An arginine stands out on this target: a long, positively charged side chain on a helix, with a cysteine and a leucine as close neighbours, so that charge and grease share one small patch. The target is an ArsR family transcriptional regulator from Desulfovibrio, and the family is known for proteins that bind DNA and switch genes off or on. The sequence shown may be one domain of it.

Target sequence: MSFQTVLAEDRRLCILRLLSGSPGREANHYVLKTALQSLGHAVSHDVVKGDLAWLDAQGLVATSDKSDVTVATLRAYGQDVADGVASVPGVKRPMPGE

The binder is a nanobody, numbered sequentially along the chain shown. Starting binder: QVQLQESGGGLVQAGGSLRLSCAASGRTISTYNVAWFRQTPGKEREFVAAIRASDGIELYADSVKGRLTISRGNAKNTVSLQMNVLKPDDTAVYYCAALRLVNGRYSFYWGQGTQVTVSS

Modelled complex:
């Protein structure tokens, strides 16, 4: 597994956990980018949008685009992955007790 | 809930130093990932520096590397940003933010901001 793949898997779990803790379990990609920087994931807007599109394709989030702003909402399956109840290749597994 | 209050901003001449402080109430700040951001009118908040709760690793934006230092003051329940060799481009409102993982969920909190003005 490449270093970039490990980083992307961790970043995607961070996104699911951020959505899980957000009002309405949703956030736009600007809010997500800001929070990810605080966690050590200093990535571009396009990388964040790419992760959201990927997570949508896996059925973990729902995305909506308006005026170049992507809003993501956590789906029930995405909540299960964030909680460690389910797993999806491409998303880091939560450690027990997290 | 944690409440955050920034202090230590002000007017300083280029080449000077300031020490910003982010004081927490309601919760112990050392359990949070804490970051500093800055913002000029009409622009996005720009990441400046962070200190992670899990391992204490410090992260810095390239634009401030070598001039700014983030540190914890656990006895005072604070996180500080020491700012040296200040430049006019460092003029901004500085915000601290705190982020903690609880039961698989991140909670994210902002302070009110403190103005830093660097004159030529």
């Amino acid at each position: 597994m490449s270093f970039q793949t490990v980083l992307a898997e961790d970043r995607r779990l961070c996104i699911l956990r951020l959505l899980s803790g957000s009002p309405g379990r949703e956030a736009n990609h600007y809010v997500l980018k800001t929070a990810l920087q605080s966690l050590g994931h200093a990535v571009s807007h396009d990388v964040v949008k790419g992760d959201l599109a990927w997570l949508d394709a896996q059925g973990l989030v729902a995305t909506s685009d308006k005026s170049d702003v992507t809003v993501a909402t956590l789906r029930a399956y995405g909540q299960d992955v964030a909680d460690g109840v389910a797993s999806v290749p491409g998303v880091k597994r939560p450690m027990p007790g997290e | 809930q944690v409440q955050l209050q920034e202090s230590g901003g002000g007017l300083v001449q280029a080449g000077g130093s300031l020490r910003l402080s982010c004081a927490a109430s309601g919760r112990t700040i050392s359990t949070y990932n804490v970051a500093w951001f800055r913002q000029t009118p009409g622009k996005e908040r720009e990441f400046v520096a962070a200190i992670r709760a899990s391992d204490g690793i410090e992260l810095y934006a390239d634009s401030v590397k070598g001039r700014l230092t983030i540190s914890r003051g656990n006895a005072k329940n604070t996180v500080s940003l020491q700012m040296n060799v200040l430049k006019p481009d460092d003029t901004a409102v500085y915000y601290c933010a705190a982020l903690r993982l609880v039961n698989g969920r991140y909670s994210f909190y902002w302070g009110q901001g403190t103005q830093v003005t660097v004159s030529s």

The structures here are computed, and every effect on binding comes from a structure prediction model's scoring of the interface, not from an experiment.

The arginine is Arg17 of the target. In the starting model, the binder's third loop (CDR3) covers it: Tyr106 lies against target Cys14, Arg17, Leu18 and Leu39, and its backbone hydrogen-bonds with the backbone of Arg17. Nearby, binder Arg105 reaches target Ser20, Leu99 meets Leu39, and Phe108 rests on Thr34 and Ala35. Framework residues Phe37, Phe47 and Trp110 cover target Thr34 and Gln37, while Glu44 hydrogen-bonds to His45. Each trial below changes the incumbent, the best design so far.

Trial 1: leucine 59 to alanine, leucine 99 to phenylalanine

Leu59, in CDR2, only grazes target Gln37 and Gly40. Leu99, in CDR3, sits against target Leu39. The paired swap is expected to reduce affinity greatly, so the starting design remains the incumbent. The model finds no placement it trusts, which leaves no new contacts to interpret and no way to divide the blame.

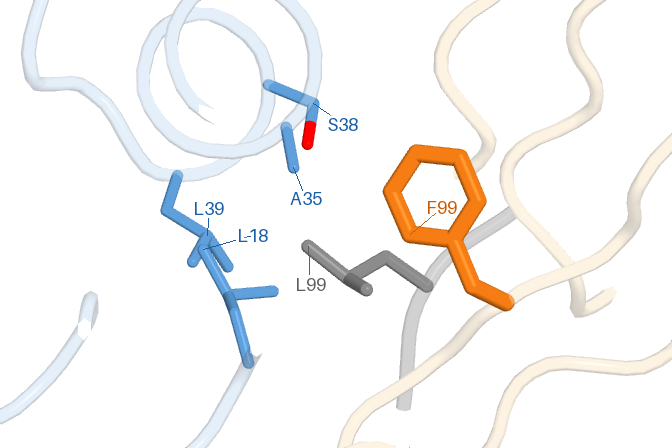
Leucine 99 to phenylalanine, with the old side chain gray, the new one orange and target residues Leu18, Ala35, Ser38 and Leu39 blue. Each close-up shows one of several predicted models, with close polar atoms joined by dashes; the text follows the consensus of the predictions, so the two can differ.

Trial 2: glycine 104 to arginine

Gly104, in CDR3, has no side chain and lightly touches target Arg17, Ser20 and Glu98. Putting arginine here is expected to enhance affinity, and the new design becomes the incumbent. Arg104 now lies along target Arg17, Asp83 and Glu98, and its side chain hydrogen-bonds to the backbone of Asp83 and Glu98. A positive charge near two acidic residues probably outweighs its closeness to the like charge of Arg17.

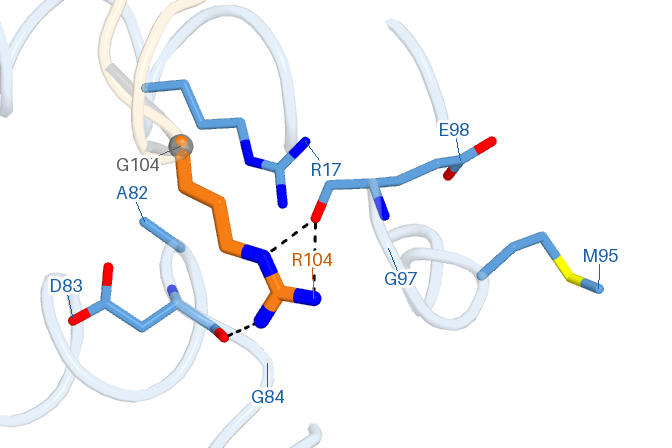
Glycine 104 to arginine, near target residues Arg17, Asp83 and Glu98.

Trial 3: arginine 105 to serine, phenylalanine 108 to leucine

Both residues are in CDR3. Arg105 packs against target Ser20, and Phe108 covers Thr34 and Ala35. Together the swaps are expected to reduce affinity by a wide margin, and the incumbent stays. Again the predicted placement is too uncertain to read. Both new side chains are smaller, so lost contact is a plausible cause, but the pair can't be separated.

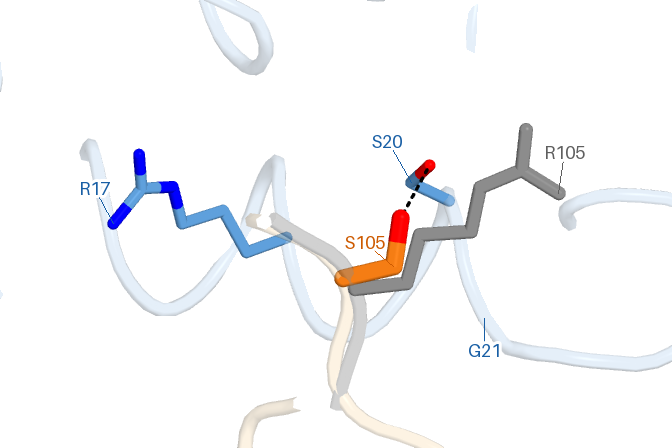
Arginine 105 to serine, near target residues Arg17, Ser20 and Gly21.

Trial 4: leucine 59 to arginine, serine 107 to tyrosine

Leu59 still only grazes target Gln37 and Gly40, and Ser107, in CDR3, has no steady contact with the target. This pair is expected to enhance affinity, and the design carrying both swaps is the new incumbent. The side chain of Arg59 hydrogen-bonds to the backbone of target Gln37 and Ser38 and lies on Gly40, while Tyr107 rests on Gly21. Binder Arg104 also gains contact with Pro94 and the backbone of Met95, though a few contacts elsewhere fade. Longer, polar side chains may simply reach more of the target here; which swap matters more is unknown.

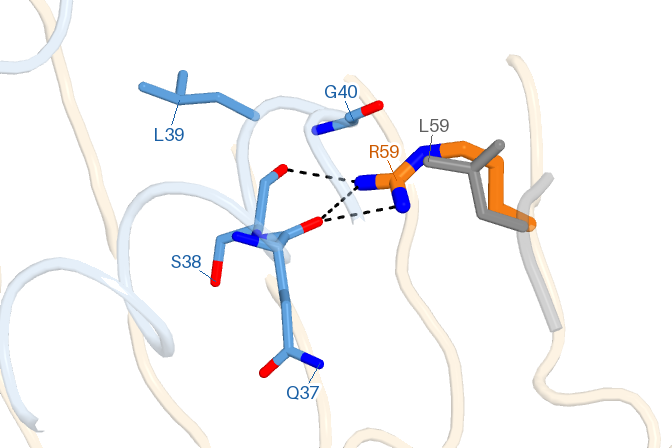
Leucine 59 to arginine, near target residues Gln37, Ser38, Leu39 and Gly40.

Trial 5: arginine 104 to asparagine

Arg104 now spans target Arg17, Asp83, Pro94 and Glu98, with side-chain hydrogen bonds to the backbone of Asp83, Met95 and Glu98. Replacing it with asparagine is expected to reduce affinity, and the incumbent holds. Asn104 hydrogen-bonds to Arg17 and still touches Asp83, but loses Pro94, Met95 and Glu98. The likely reason is that asparagine is shorter and uncharged.

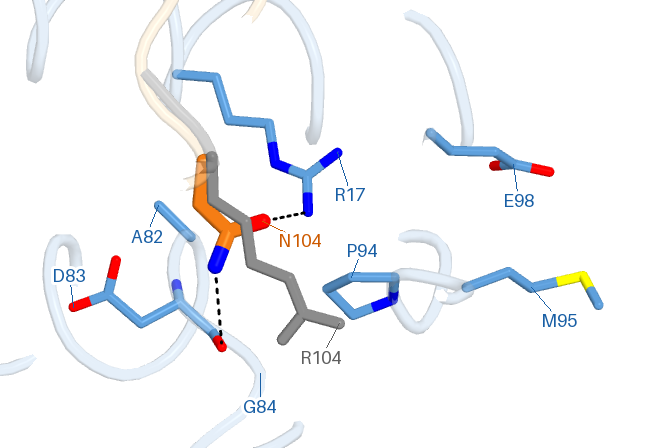
Arginine 104 to asparagine, near target residues Arg17, Asp83, Pro94, Met95 and Glu98.

Trial 6: leucine 99 to phenylalanine

This swap, seen earlier with a partner, now comes alone. Leu99 packs against target Leu39. A large loss of affinity is expected, and the incumbent is kept. Phe99 lies on Ala35 and Ser38 instead of Leu39, and framework residues Phe37 and Glu44 each lose a packing contact, while Arg59 loses a hydrogen bond. Phenylalanine is probably too bulky for this spot.

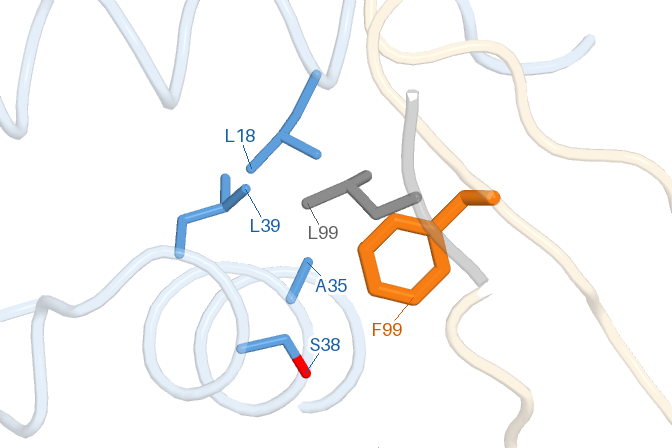
Leucine 99 to phenylalanine in the later design, near target residues Leu18, Ala35, Ser38 and Leu39.

Trial 7: tyrosine 106 to threonine

Tyr106 covers target Cys14, Arg17, Leu18 and Leu39, and its backbone bonds with that of Arg17. With threonine in its place, the design is expected to reduce affinity, and it is set aside. The binder shifts on the target: Thr106 contacts Gly21 and hydrogen-bonds to the backbone of Leu18, but the broad contact is gone, as are both hydrogen bonds from Arg59. Threonine likely lacks the size to fill tyrosine's place.

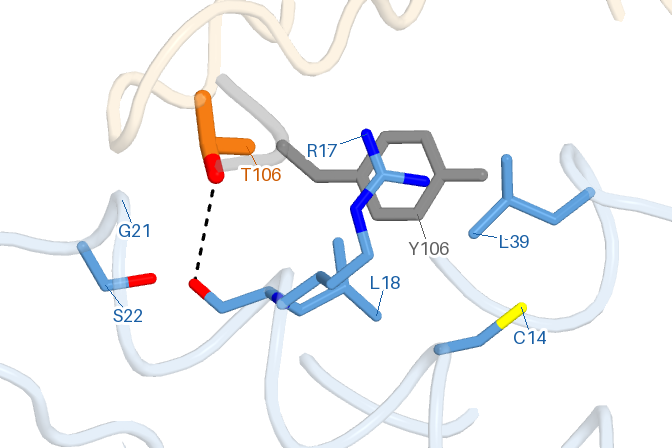
Tyrosine 106 to threonine, near target residues Cys14, Arg17, Leu18, Gly21 and Leu39.

Trial 8: arginine 59 to lysine, arginine 105 to phenylalanine

Arg59 holds the backbone of target Gln37 and Ser38, and Arg105 both packs against Ser20 and hydrogen-bonds to it. The two swaps together are expected to reduce affinity sharply, leaving the incumbent in place. The model offers no dependable placement. Phenylalanine can't hydrogen-bond through its side chain, which may contribute, but lysine's share is unknown.

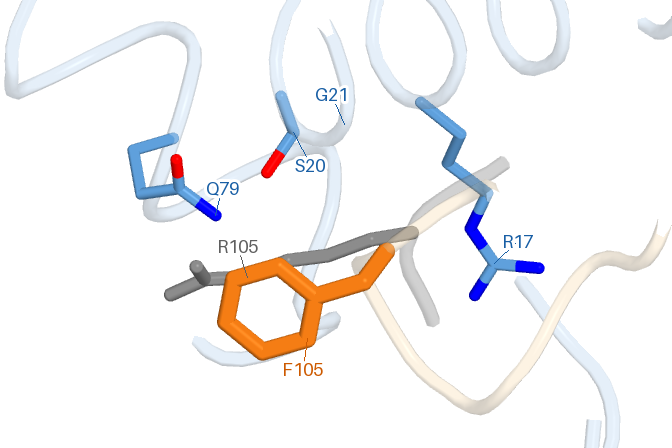
Arginine 105 to phenylalanine, laid onto the earlier design's pose, near target residues Arg17, Ser20, Gly21 and Gln79.

Trial 9: leucine 101 to tyrosine, arginine 105 to glutamine

Leu101, in CDR3, lightly touches target Arg17, while Arg105 contacts Ser20 as before. Affinity is expected to fall steeply with this pair, so nothing is carried forward. Once more the binder has no reliable predicted position. Glutamine is polar but shorter than arginine and uncharged, a possible factor that the tyrosine partner keeps from being tested cleanly.

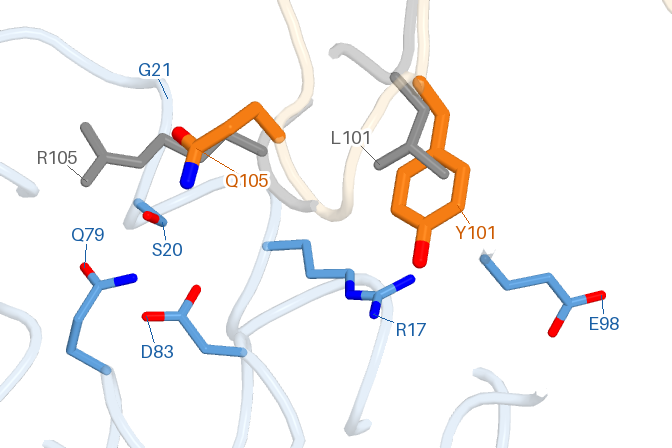
Arginine 105 to glutamine and leucine 101 to tyrosine, laid onto the earlier design's pose, near target residues Arg17, Ser20, Asp83 and Glu98.

Trial 10: arginine 104 to histidine, tyrosine 106 to isoleucine

Arg104 reaches across Arg17 to the target's acidic edge, and Tyr106 covers the patch around Arg17. Swapping both is expected to reduce affinity greatly, and the incumbent survives. The binder moves; His104 keeps only a hydrogen bond to Asp83, and Ile106 touches Leu18 and Gly21. Both replacements are smaller, which fits the lost reach, though their effects remain tangled.

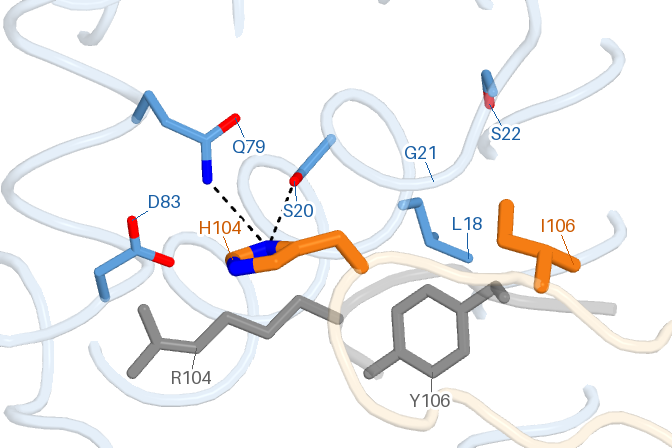
Arginine 104 to histidine and tyrosine 106 to isoleucine, with the old binder laid onto the new pose, near target residues Leu18, Gly21 and Asp83.

Trial 11: arginine 105 to glycine

Here Arg105, with its packing and hydrogen bond to target Ser20, is changed alone. The swap is expected to reduce affinity by a large amount, and the incumbent stays. Gly105 barely meets Gly21, the binder shifts, and Glu44 loses its contacts with His45. Removing the whole side chain likely takes away an anchor at Ser20.

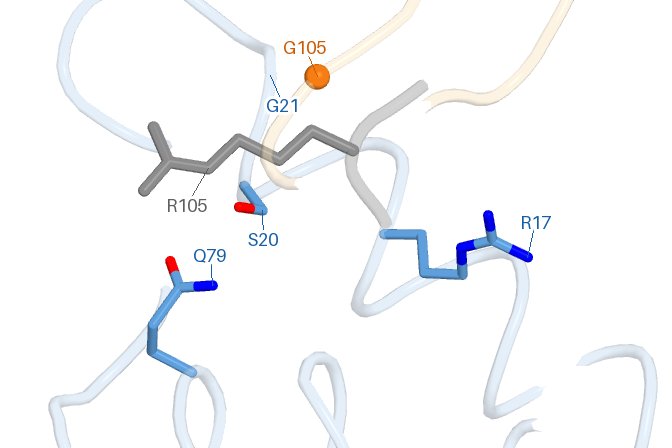
Arginine 105 to glycine, near target residues Arg17, Ser20, Gly21 and Gln79.

Trial 12: arginine 59 to asparagine, phenylalanine 108 to leucine

Arg59 bonds to the backbone of target Gln37 and Ser38; Phe108 rests on Ala35. A severe drop in affinity is expected from the pair, and the design is not kept. Asn59 has no lasting contact, and Leu108 just touches Val31. Asparagine is probably too short to reach, and leucine lacks the aromatic ring, but neither effect is isolated.

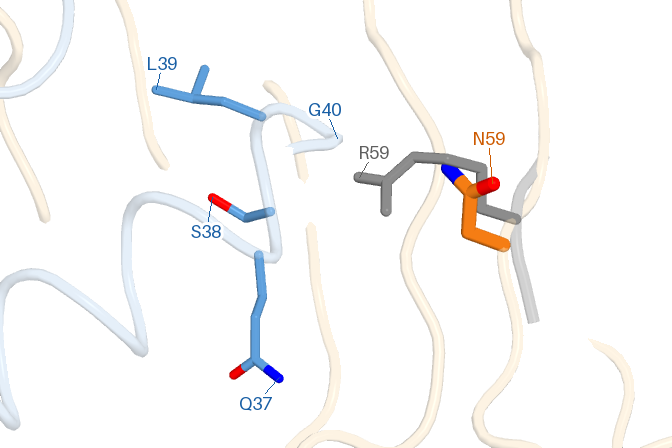
Arginine 59 to asparagine, near target residues Gln37, Ser38, Leu39 and Gly40.

Trial 13: arginine 59 to lysine, phenylalanine 108 to methionine

The same two binder positions change again, from the same starting contacts. This combination, too, is expected to reduce affinity greatly, and the incumbent is unchanged. Lys59 keeps its positive charge yet only skims Gly40, without the hydrogen bonds, while Met108 still packs on Ala35. Charge alone seems not to replace arginine's contacts, although methionine may share the blame.

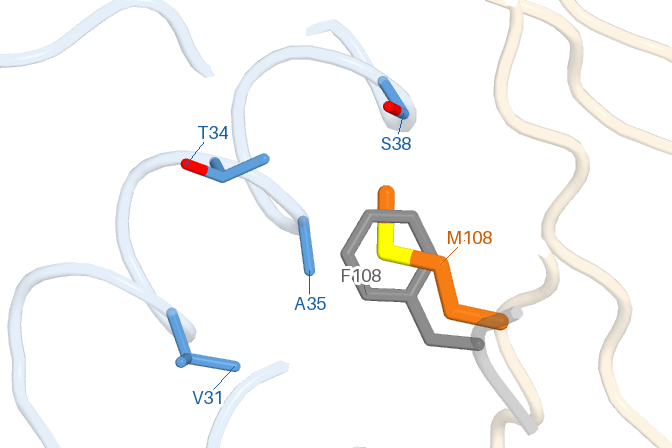
Phenylalanine 108 to methionine, near target residues Val31, Thr34, Ala35 and Ser38.

Trial 14: tyrosine 106 to phenylalanine

This swap removes just the hydroxyl from Tyr106, which covers Cys14, Arg17, Leu18 and Leu39 of the target. It is nonetheless expected to reduce affinity greatly, and the incumbent remains. The binder shifts, Phe106 moves onto Leu18, Gly21 and Ser22, and Arg59 loses its hydrogen bonds. The polar hydroxyl appears to matter, but no side-chain hydrogen bond is modelled for Tyr106, so the contacts don't show how.

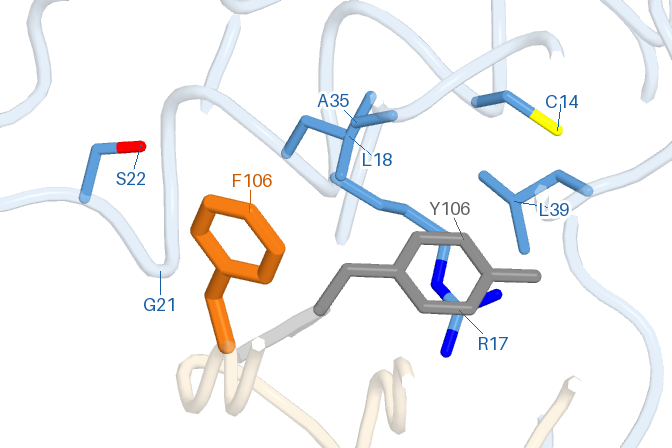
Tyrosine 106 to phenylalanine, near target residues Cys14, Arg17, Leu18, Gly21, Ser22 and Leu39.

Trial 15: asparagine 33 to tyrosine

Asn33, in CDR1, lightly touches target Leu39. Tyrosine here is expected to reduce affinity by a wide margin, and it is not carried forward. Tyr33 actually gains packing on Ser38, and no other contact is clearly lost. The contacts therefore don't explain the result; the extra bulk may be poorly tolerated.

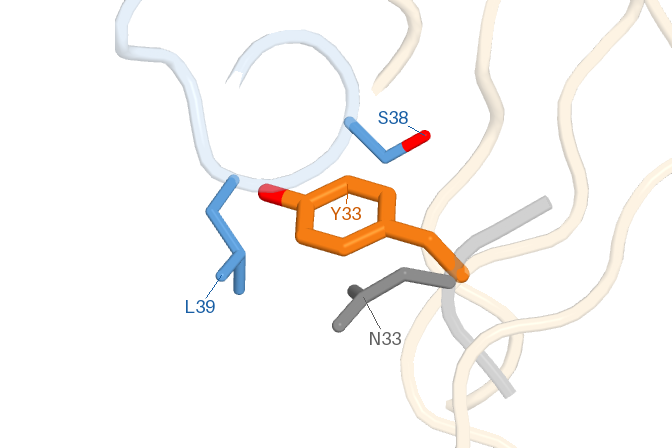
Asparagine 33 to tyrosine, near target residues Ser38 and Leu39.

Trial 16: tyrosine 106 to leucine

Tyr106 again gives up its place over Cys14, Arg17, Leu18 and Leu39. The result is expected to be a large reduction in affinity, with the incumbent retained. Leu106 touches only Leu18 and Gly21, and the binder shifts once more. Leucine is greasy but has neither the ring nor the hydroxyl, and probably can't stand in for tyrosine.

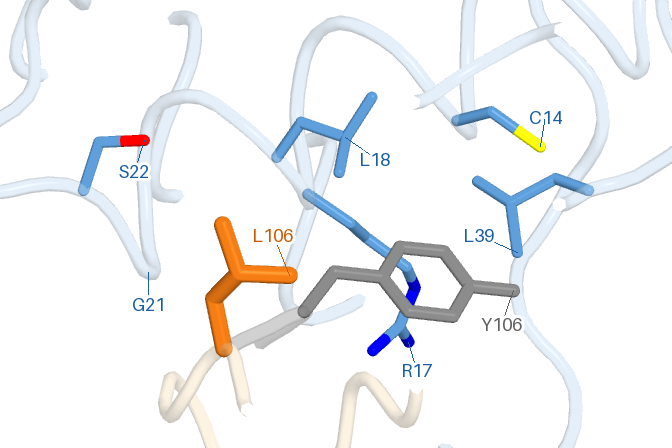
Tyrosine 106 to leucine, near target residues Cys14, Arg17, Leu18, Gly21 and Leu39.

Trial 17: alanine 35 to glutamate, arginine 105 to tryptophan

Ala35, in CDR1, lightly touches target Ser38, and Arg105 holds Ser20. Together these swaps are expected to reduce affinity greatly, and the incumbent stands. The binder takes up a different pose, in which Glu35 hydrogen-bonds to Thr34 and Ser38, and Trp105 packs on Arg17, Ala82, Asp83 and Pro94. New contacts evidently don't make up for the old arrangement, and the cause can't be assigned to either swap.

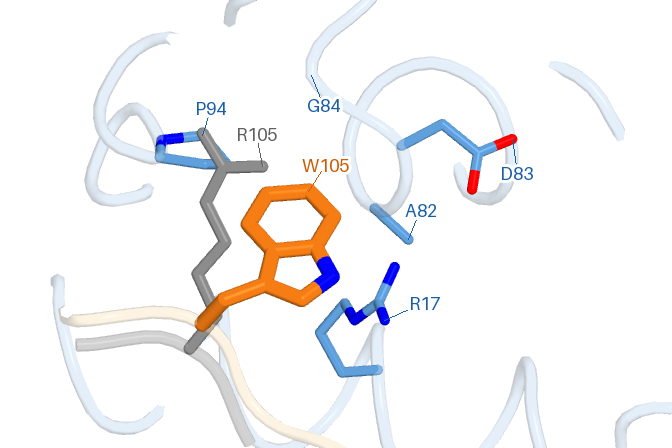
Arginine 105 to tryptophan, with the old binder laid onto the new pose, near target residues Arg17, Ala82, Asp83 and Pro94.

Trial 18: leucine 99 to isoleucine

Leu99 packs against target Leu39. Changing it to isoleucine is expected to enhance affinity greatly, and this design becomes the incumbent. Ile99 keeps the contact with Leu39, while Ala35 settles on Ser38 and Phe108 regains Thr34. Isoleucine is as greasy as leucine and the same size but differently branched, so a better fit is likely; the modest change in contacts doesn't fully account for so large a gain.

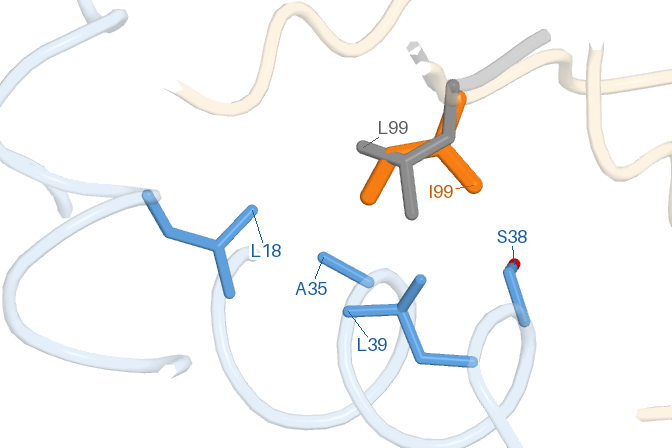
Leucine 99 to isoleucine, near target residues Leu18, Ala35, Ser38 and Leu39.

The overall best is the design from Trial 18. It carries four changes from the start: arginine at 59, isoleucine at 99, arginine at 104 and tyrosine at 107. It is expected to bind far more strongly than the starting design, though whether it binds at all is unknown.

Final binder: QVQLQESGGGLVQAGGSLRLSCAASGRTISTYNVAWFRQTPGKEREFVAAIRASDGIERYADSVKGRLTISRGNAKNTVSLQMNVLKPDDTAVYYCAAIRLVNRRYYFYWGQGTQVTVSS

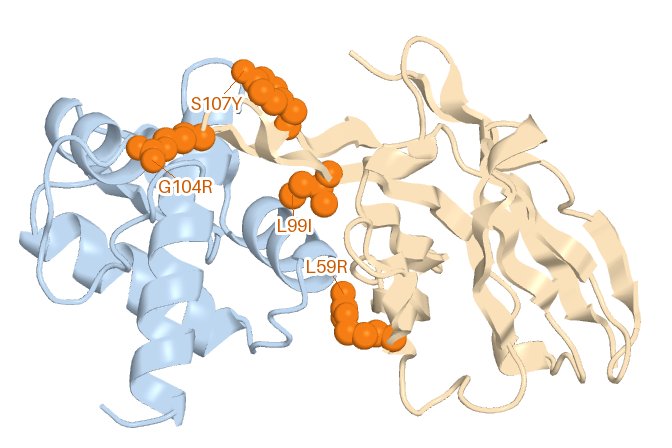
The whole final complex, with the target pale blue, the binder pale orange and the side chains that differ from the start shown as orange spheres.

What this target wants from a binder

The predictions favor a tyrosine at binder position 106, over target Cys14, Arg17, Leu18 and Leu39. Threonine, phenylalanine and leucine each fall short there on their own, so both the ring and the hydroxyl seem worth keeping. Position 104 favors a long, positively charged arginine that passes Arg17 to reach Asp83, Pro94 and the backbone of Met95; glycine and asparagine are both predicted to be weaker.

Position 99 wants a compact, greasy side chain against Leu39. Isoleucine is favored over leucine, and phenylalanine is best avoided. Position 105 favors arginine beside Ser20: glycine alone is costly, and serine, phenylalanine, glutamine and tryptophan all appear in poor designs, though always with a partner swap.

Other lessons are less certain. Arginine at 59, bonding to the backbone of Gln37 and Ser38, looks better than leucine, lysine or asparagine, but it was never tested alone. The same caution applies to tyrosine at 107 beside Gly21, and to phenylalanine at 108 over Val31, Thr34 and Ala35. At position 33, tyrosine is best avoided. The framework contacts, with Phe37, Phe47 and Trp110 covering Thr34 and Gln37 and Glu44 bonded to His45, were never changed directly, so keeping them is the cautious choice.

Overall, the predictions favor filling the greasy patch snugly and placing arginines where they can reach the target's backbone, and they warn against swaps that make the binder shift from its place around Arg17.